Antibody Fv variants against a NIPSNAP domain-containing protein

A loop glutamate stood out in the binding site of the target, a NIPSNAP domain-containing protein from Pseudomonadota: it offered the starting antibody both a backbone hydrogen bond and a surface to pack against. No binding measurements were used here, and every structure and outcome was computed.

Target: MLLDVRTYTARPGTLKKHLALYEEYGFDIQRKHLGEPLAYLVAESGKLNCYTHIWVYQDAADRSERRNNLQADPAWAVYLEKSANAAYLVSQENQLMTPAKFAPLK

Starting Fv: VH: QVQLVQSGAEVKKPGASVKVSCKASGYTFIIYFMEWVRQAPRQGLEWMGEIKPGSGVTRLNQKFKDRVTMTRDTSTSTVYMELSSLRSEDTAVYYCARGNWEKGFDYWGQGTLVTVSS VL: DIVMTQTPLSLSVTPGQPASISCRSSQSLVGSTGFTKLYWYLHKPGQPPQLLIYEVSRRASGVPDRFSGSGSGTDFTLKISRVEAEDVGVYYCMQLLQPPYTFGGGTKVEIK

Backbone model:
Amino acid sequence: MLLDVRTYTARPGTLKKHLALYEEYGFDIQRKHLGEPLAYLVAESGKLNCYTHIWVYQDAADRSERRNNLQADPAWAVYLEKSANAAYLVSQENQLMTPAKFAPLK
Amino acid sequence: QVQLVQSGAEVKKPGASVKVSCKASGYTFIIYFMEWVRQAPRQGLEWMGEIKPGSGVTRLNQKFKDRVTMTRDTSTSTVYMELSSLRSEDTAVYYCARGNWEKGFDYWGQGTLVTVSS
Amino acid sequence: DIVMTQTPLSLSVTPGQPASISCRSSQSLVGSTGFTKLYWYLHKPGQPPQLLIYEVSRRASGVPDRFSGSGSGTDFTLKISRVEAEDVGVYYCMQLLQPPYTFGGGTKVEIK
């Protein structure tokens, strides 16, 4: 099991607008290729104006194949263009992680 | 290969409860919904509800909301559907199915016959 | 709730002849992103239901190309170009647009 923990930062005051844009144009396309996300989390304290979303794969090869299929989908390109034009996002980062041996998620 | 293996047939009296299990294998358990569908004798297919195994969040058909509980155990890749206050009308074959957003209910368990009789 | 209406209720077909099944929904099955959430299943005796067609016209893996789906909005058709003995069973359409997910009443296909 390989987890891709992704954190995206929006300009202050734009996070809700970004999430609405994503929900309308991006979410269904992403779930089509990646399956259901483990979580979508909005920051309540600390580093504000960001959200974390977590995707689960069998391994790195599975991640590569499914992400390639996502990136090849014309509907995903439409979302990416809308997101770029709206310019709500200012940065993104990720961390590839595996569950600890004692974790209930394996 | 994707497999969904359900618990065996059950005979219950009216007013009792039944809990059917569905063990998944061959895919990443938590990235698909698990659906429950039943078919009473000489009837069509009826959707009962679904569970998102990663979070445990459910969406239930309002017809059953007060009598159905859906749970899961991610360590064993197993979902459970419990139907309480059984009536003779609840006699049916109960299926679990994997819920794929694009492909729909793409893999099904073998079915579990639940018979409710006096 | 979205009501799914299938016709005919039953169909008796000579082997090798075509068959056509209609499904009508009480409202459009087109979602906000343009996907049409209409599905076809075959329920053979002694087996669980199996997916035949997803999103109106897409064949599931392993489904022969004699099966085809078409339609738009509220009006959908499943066609079998040449019915074979293994195609006997009850065919269901299903909507996956919004809960409660609902099936059509079924169409029984038999060989005469």

Binder residues are marked HC (heavy chain) or LC (light chain), and numbering runs sequentially along each chain. That glutamate, target E36, met HC I31 and HC F33, while CDR-H3 and CDR-L1 faced the target helix bearing D28, I29, R31 and K32. Each mutant was compared with the parent, the best design up to that point.

1. LC T33→N replaced a CDR-L1 threonine that lay against target D28 and hydrogen-bonded to it. Carrying this replacement, the binder was predicted to bind worse than the parent. The mutant could not be placed reliably on the target, so the cause remained unclear.

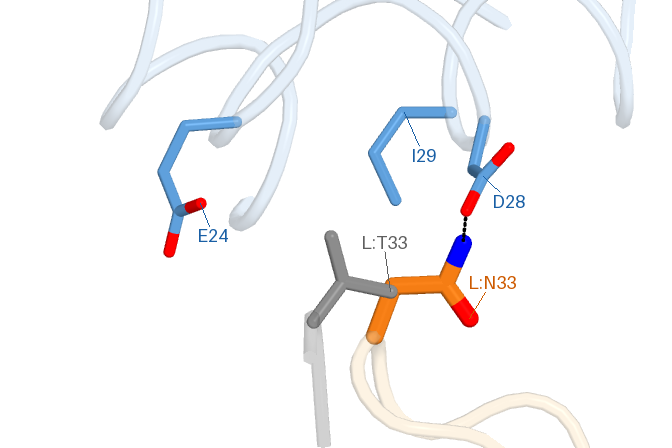
LC T33→N, with the old side chain in gray, the new one in orange and target E24, D28 and I29 in blue. Dashes in these pictures mark polar contacts in a single prediction; some don't hold up in repeat predictions, and the text doesn't count them.

2. LC T33→P replaced the same partner of target D28. The computed outcome was a strongly destabilized complex. No dependable pose emerged, but proline lacks both a hydroxyl and a backbone NH, and its ring may have distorted the loop.

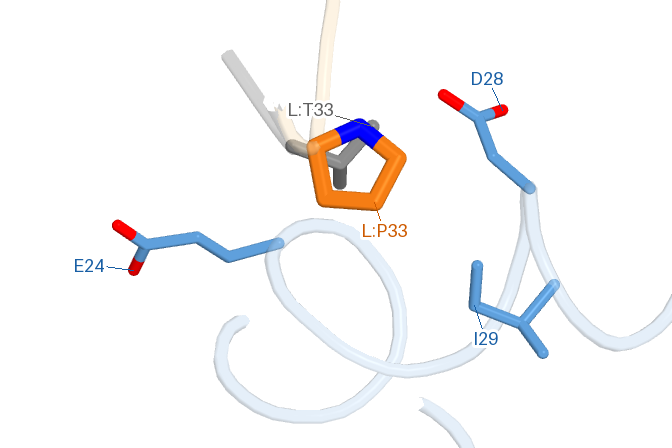
LC T33→P with target E24, D28 and I29.

3. LC G31→K added a side chain at a CDR-L1 position that had no consistent target contact. Following the replacement, the complex showed improved predicted binding, and the mutant became the parent. The lysine formed a salt bridge with target D28, and this charge pairing probably drove the gain. Elsewhere, HC T74 acquired a hydrogen bond to the backbone of target P104.

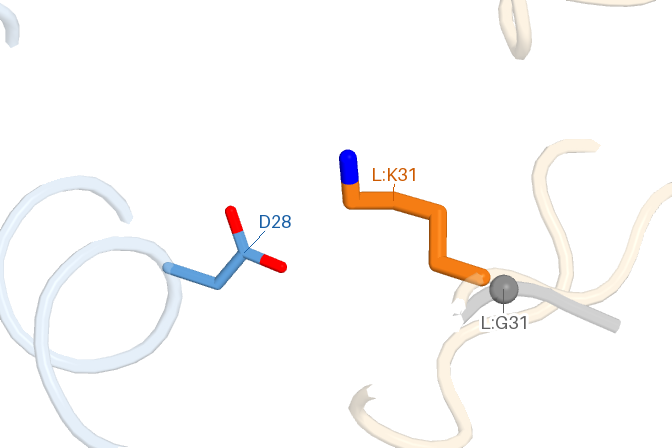
LC G31→K with target D28.

4. HC I30→K and HC E102→W were made together. The CDR-H1 isoleucine had rested on target M1, V56 and L105, and the CDR-H3 glutamate on target K32. With both replacements, the mutant was expected to be a far poorer binder than the parent. Its pose was uncertain. A charge in a hydrophobic patch was a plausible cause, but neither replacement was tested alone.

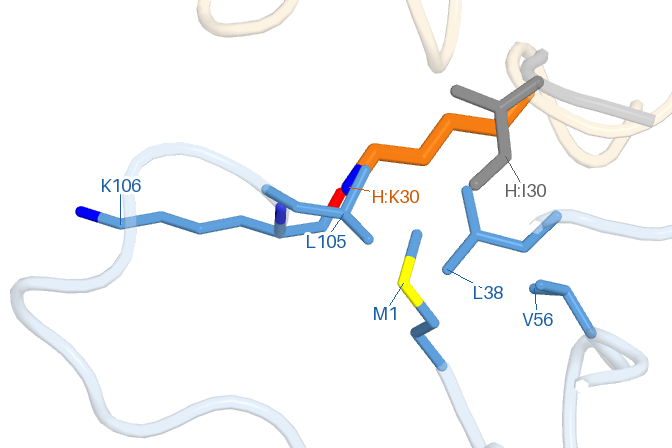
HC I30→K, with the mutant laid onto the parent's pose, near target M1, L38, V56 and L105.

5. HC I31→L was paired with HC G54→S. The CDR-H1 isoleucine had touched target V56 and shared a backbone hydrogen bond with target E36, while the CDR-H2 glycine had grazed target L38. Carrying both replacements, the binder was predicted to bind worse than the parent. Leucine kept the backbone bond but lost target V56, and serine only brushed target P37 and L38. The HC T74 hydrogen bond and the packing of LC T33 against target D28 also disappeared. Looser packing probably contributed, though the share of each replacement was unresolved.

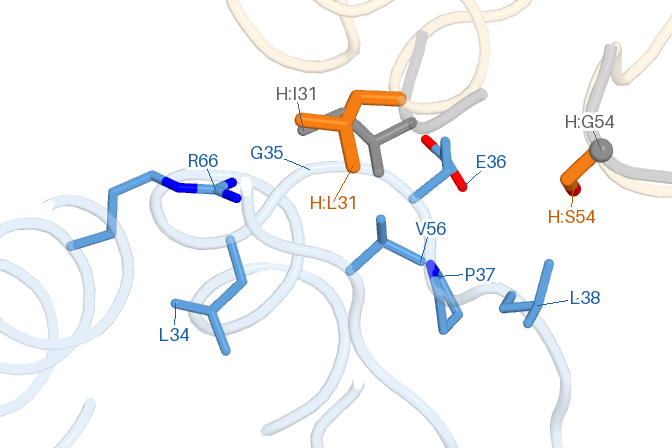
HC I31→L and HC G54→S with target G35, E36, P37, L38 and V56.

6. HC T28→I altered a CDR-H1 residue in marginal contact with target V56 and Q58. The modelled outcome was a more stable complex, and this mutant became the parent. Isoleucine settled against target Y57 and Q58, suggesting that its larger nonpolar side chain covered a surface that threonine had scarcely reached.

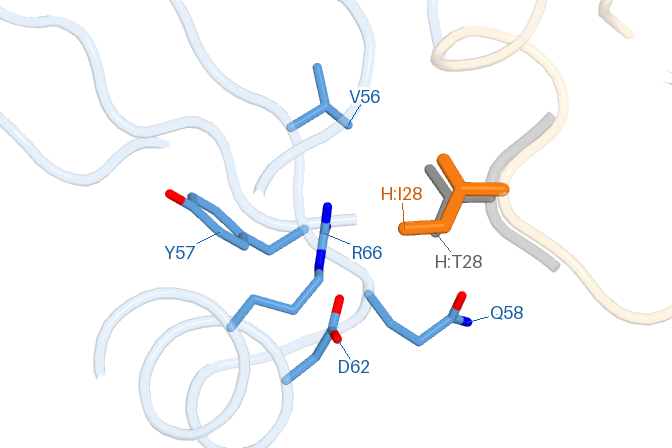
HC T28→I with target V56, Y57 and Q58.

7. HC F33→L and LC F35→D replaced two aromatic residues, the first in CDR-H1 against target E36 and the second in CDR-L1 against target D28 and I29. Following these replacements, predicted binding was severely impaired. Leucine still met target E36, but aspartate only skimmed target I29 and K32. LC T33 lost its hold on target D28, and HC K52 lost a hydrogen bond to the backbone of target P37. Reduced aromatic surface and a new negative charge near target D28 may both have contributed.

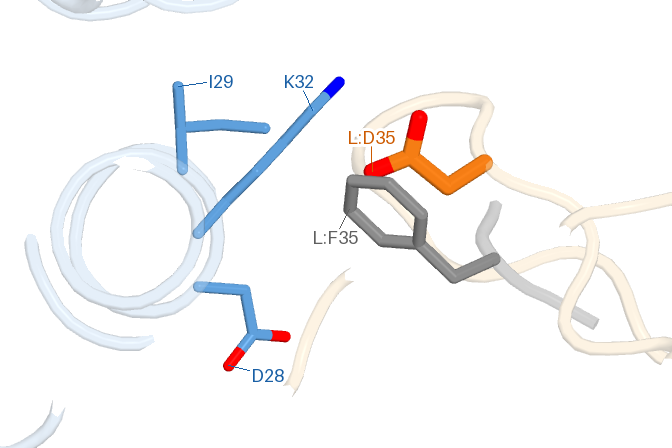
LC F35→D with target D28, I29 and K32.

8. HC F33→N, a single replacement, exchanged the ring lying on target E36 for a small amide. The result was expected to be a much poorer binder than the parent. Asparagine made no lasting target contact, HC I28 lost target Y57, and HC K52 lost its bond to target P37. The ring thus appeared both to provide packing and to support neighbouring contacts.

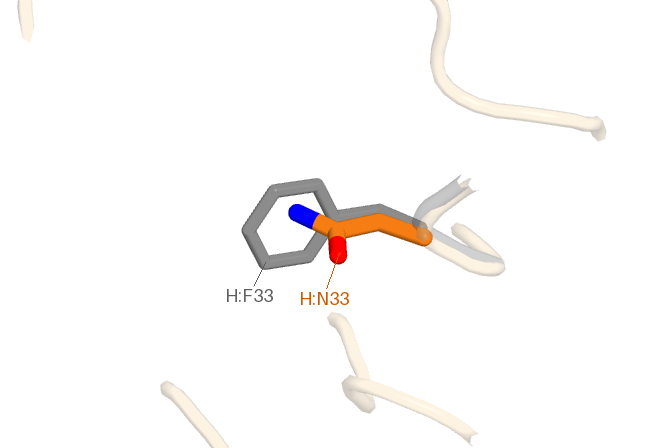
HC F33→N, with the parent laid onto the mutant's pose and no target residue near enough to be drawn.

9. HC K52→Y replaced the CDR-H2 lysine that hydrogen-bonded to the backbone of target P37. Carrying tyrosine, the binder was computed to bind worse than the parent. Tyrosine also made that bond and added packing against target E36, so the contacts did not explain the decline. Losing a positive charge near that glutamate was one possible cause.

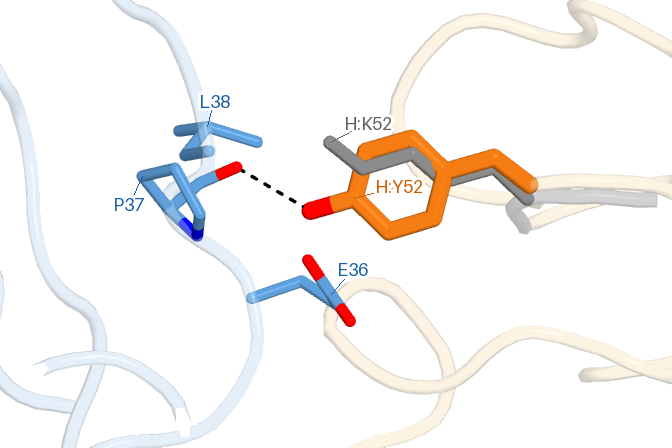
HC K52→Y with target E36, P37 and L38.

10. HC I31→L was tested alone, in a parent whose isoleucine touched target G35 and V56 and bonded to the backbone of target E36. The predicted outcome was a greatly destabilized complex. Leucine retained the backbone bond and the contact with target V56, but not that with G35. The β-branched shape of isoleucine probably fitted this target loop more closely.

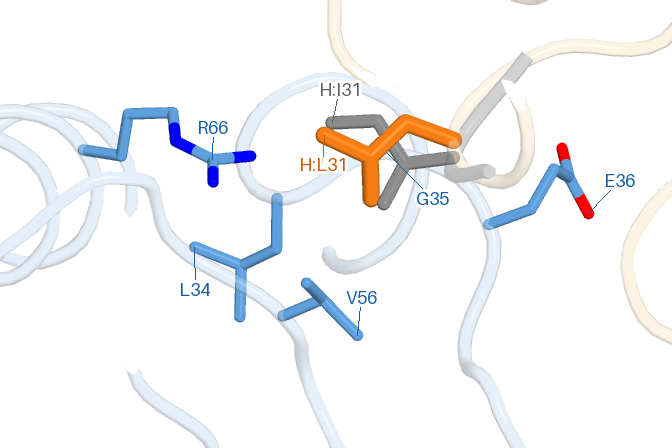
HC I31→L with target L34, G35, E36 and V56.

11. LC K31→H replaced the lysine that formed a salt bridge with target D28. Following this change, the complex showed sharply impaired binding in the prediction. Histidine touched and hydrogen-bonded to target D28, while LC T33 shifted from that residue to target I29. HC K52 traded its bond to target P37 for packing and a salt bridge with target E36. Being shorter and mostly neutral, histidine was presumably a poor substitute for the charged lysine.

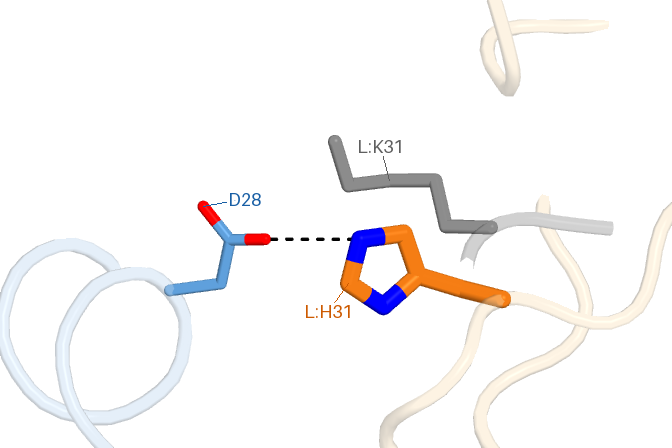
LC K31→H with target D28.

12. HC E102→W was combined with LC T33→N. The glutamate had lain against target K32, and the threonine had touched and hydrogen-bonded to target D28. With this pair, the mutant was expected to be a better binder, and it became the parent. Tryptophan packed against target K32, asparagine kept a hydrogen bond to target D28, and HC K52 gained packing against target E36. The broad indole may have suited the aliphatic stem of target K32, but neither replacement could be credited alone. Because LC T33→N had been unfavorable in mutant 1, its cost was either outweighed here or dependent on its neighbours.

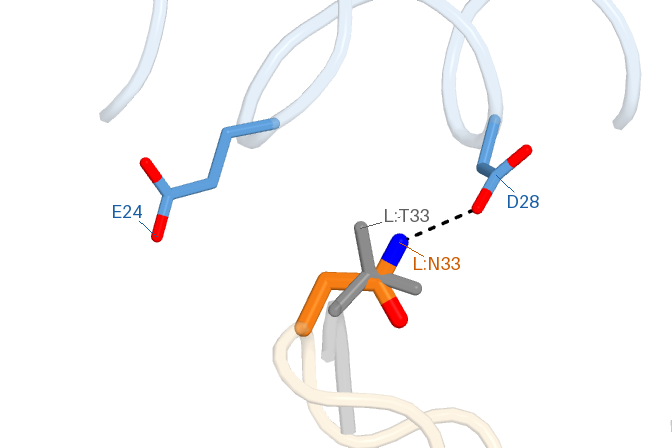
LC T33→N with target E24 and D28.

13. HC I28→T and HC F33→V changed two CDR-H1 residues, the first touching target V56, Y57 and Q58 and the second target E36. Carrying both, the binder was predicted to bind far worse than the parent. Threonine made only glancing contact with target V56 and Q58. Valine still reached target E36, although HC K52 no longer packed there. Both side chains had shrunk, and mutants 6 and 8 suggested that each could have contributed.

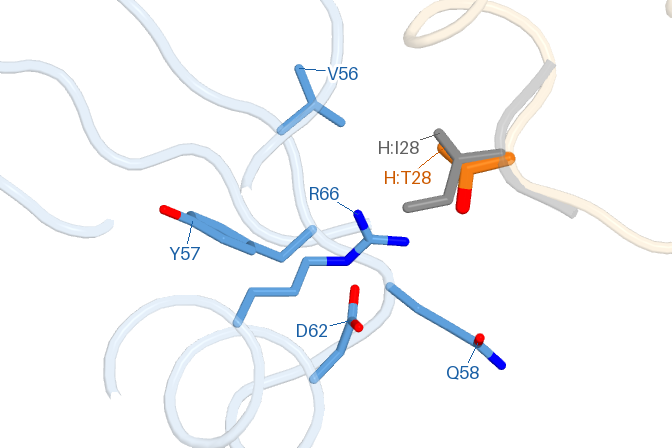
HC I28→T with target V56, Y57 and Q58.

14. HC I28→Q replaced the same isoleucine, which had covered target V56, Y57 and Q58. The computed outcome was a less stable complex. Glutamine lay against target Y57 and Q58 and hydrogen-bonded to the latter, but lost V56. A like-charge approach between LC R58 and target K32 also disappeared. Compact nonpolar packing seemed to be worth more here than an added hydrogen bond.

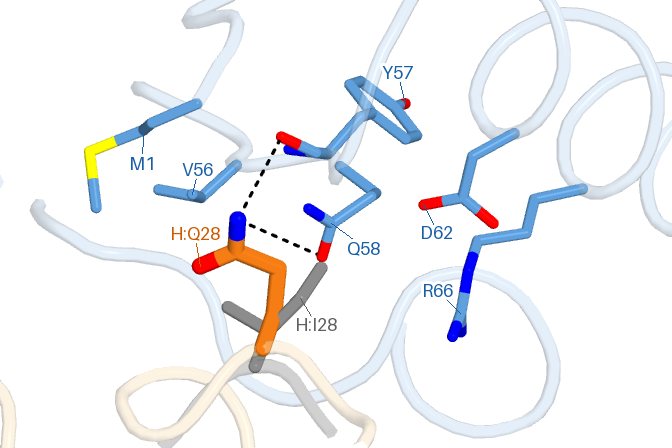
HC I28→Q with target V56, Y57 and Q58.

15. HC I31→L was repeated in the current parent, where isoleucine again touched target G35 and V56 and bonded to the backbone of target E36. Following the replacement, the complex showed impaired predicted binding. As in mutant 10, leucine gave up only the contact with target G35, again pointing to side-chain shape.

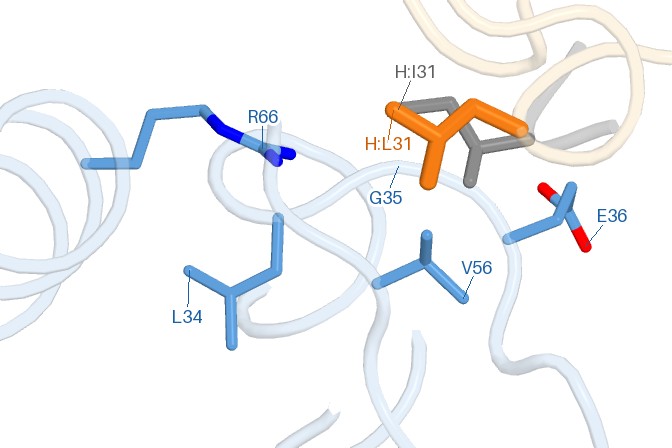
HC I31→L with target L34, G35, E36 and V56.

The best design overall was mutant 12, which carried HC T28→I, HC E102→W, LC G31→K and LC T33→N. It was predicted to bind far better than the starting Fv, and its interface was modelled with confidence.

Final Fv: VH: QVQLVQSGAEVKKPGASVKVSCKASGYIFIIYFMEWVRQAPRQGLEWMGEIKPGSGVTRLNQKFKDRVTMTRDTSTSTVYMELSSLRSEDTAVYYCARGNWWKGFDYWGQGTLVTVSS VL: DIVMTQTPLSLSVTPGQPASISCRSSQSLVKSNGFTKLYWYLHKPGQPPQLLIYEVSRRASGVPDRFSGSGSGTDFTLKISRVEAEDVGVYYCMQLLQPPYTFGGGTKVEIK

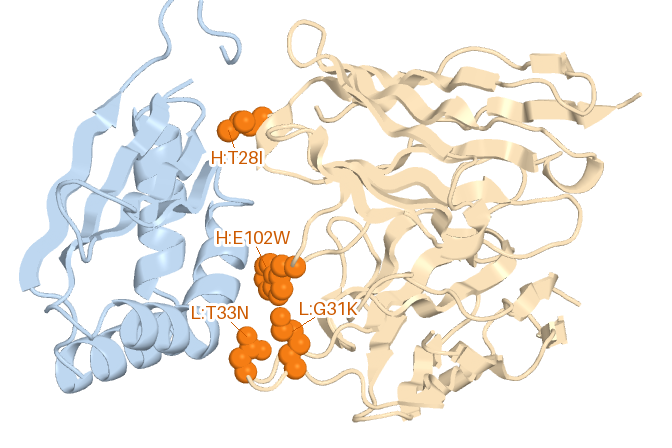
The whole final complex, with the target in pale blue, the binder in pale orange and the side chains that differ from the start as orange spheres.

Around target G35, E36 and V56 to Q58, the predictions favored closely fitting nonpolar side chains from CDR-H1: isoleucine at HC 28 and HC 31, and phenylalanine at HC 33. HC I30 covered target V56 and L105, and HC K52 formed a salt bridge with target E36 in the final model. On the helix, the predictions favored lysine at LC 31 opposite target D28, with a hydrogen-bonding residue at LC 33, where asparagine was favored only in the mutant that also introduced HC W102. That tryptophan, LC F35 and the untested HC W101 gave the helix an aromatic cover. The predictions disfavored leucine at HC 31, polar residues at HC 28, asparagine at HC 33, proline at LC 33, tyrosine at HC 52 and histidine at LC 31. Lysine at HC 30 and aspartate at LC 35 also appeared best avoided, although that evidence came only from double mutants.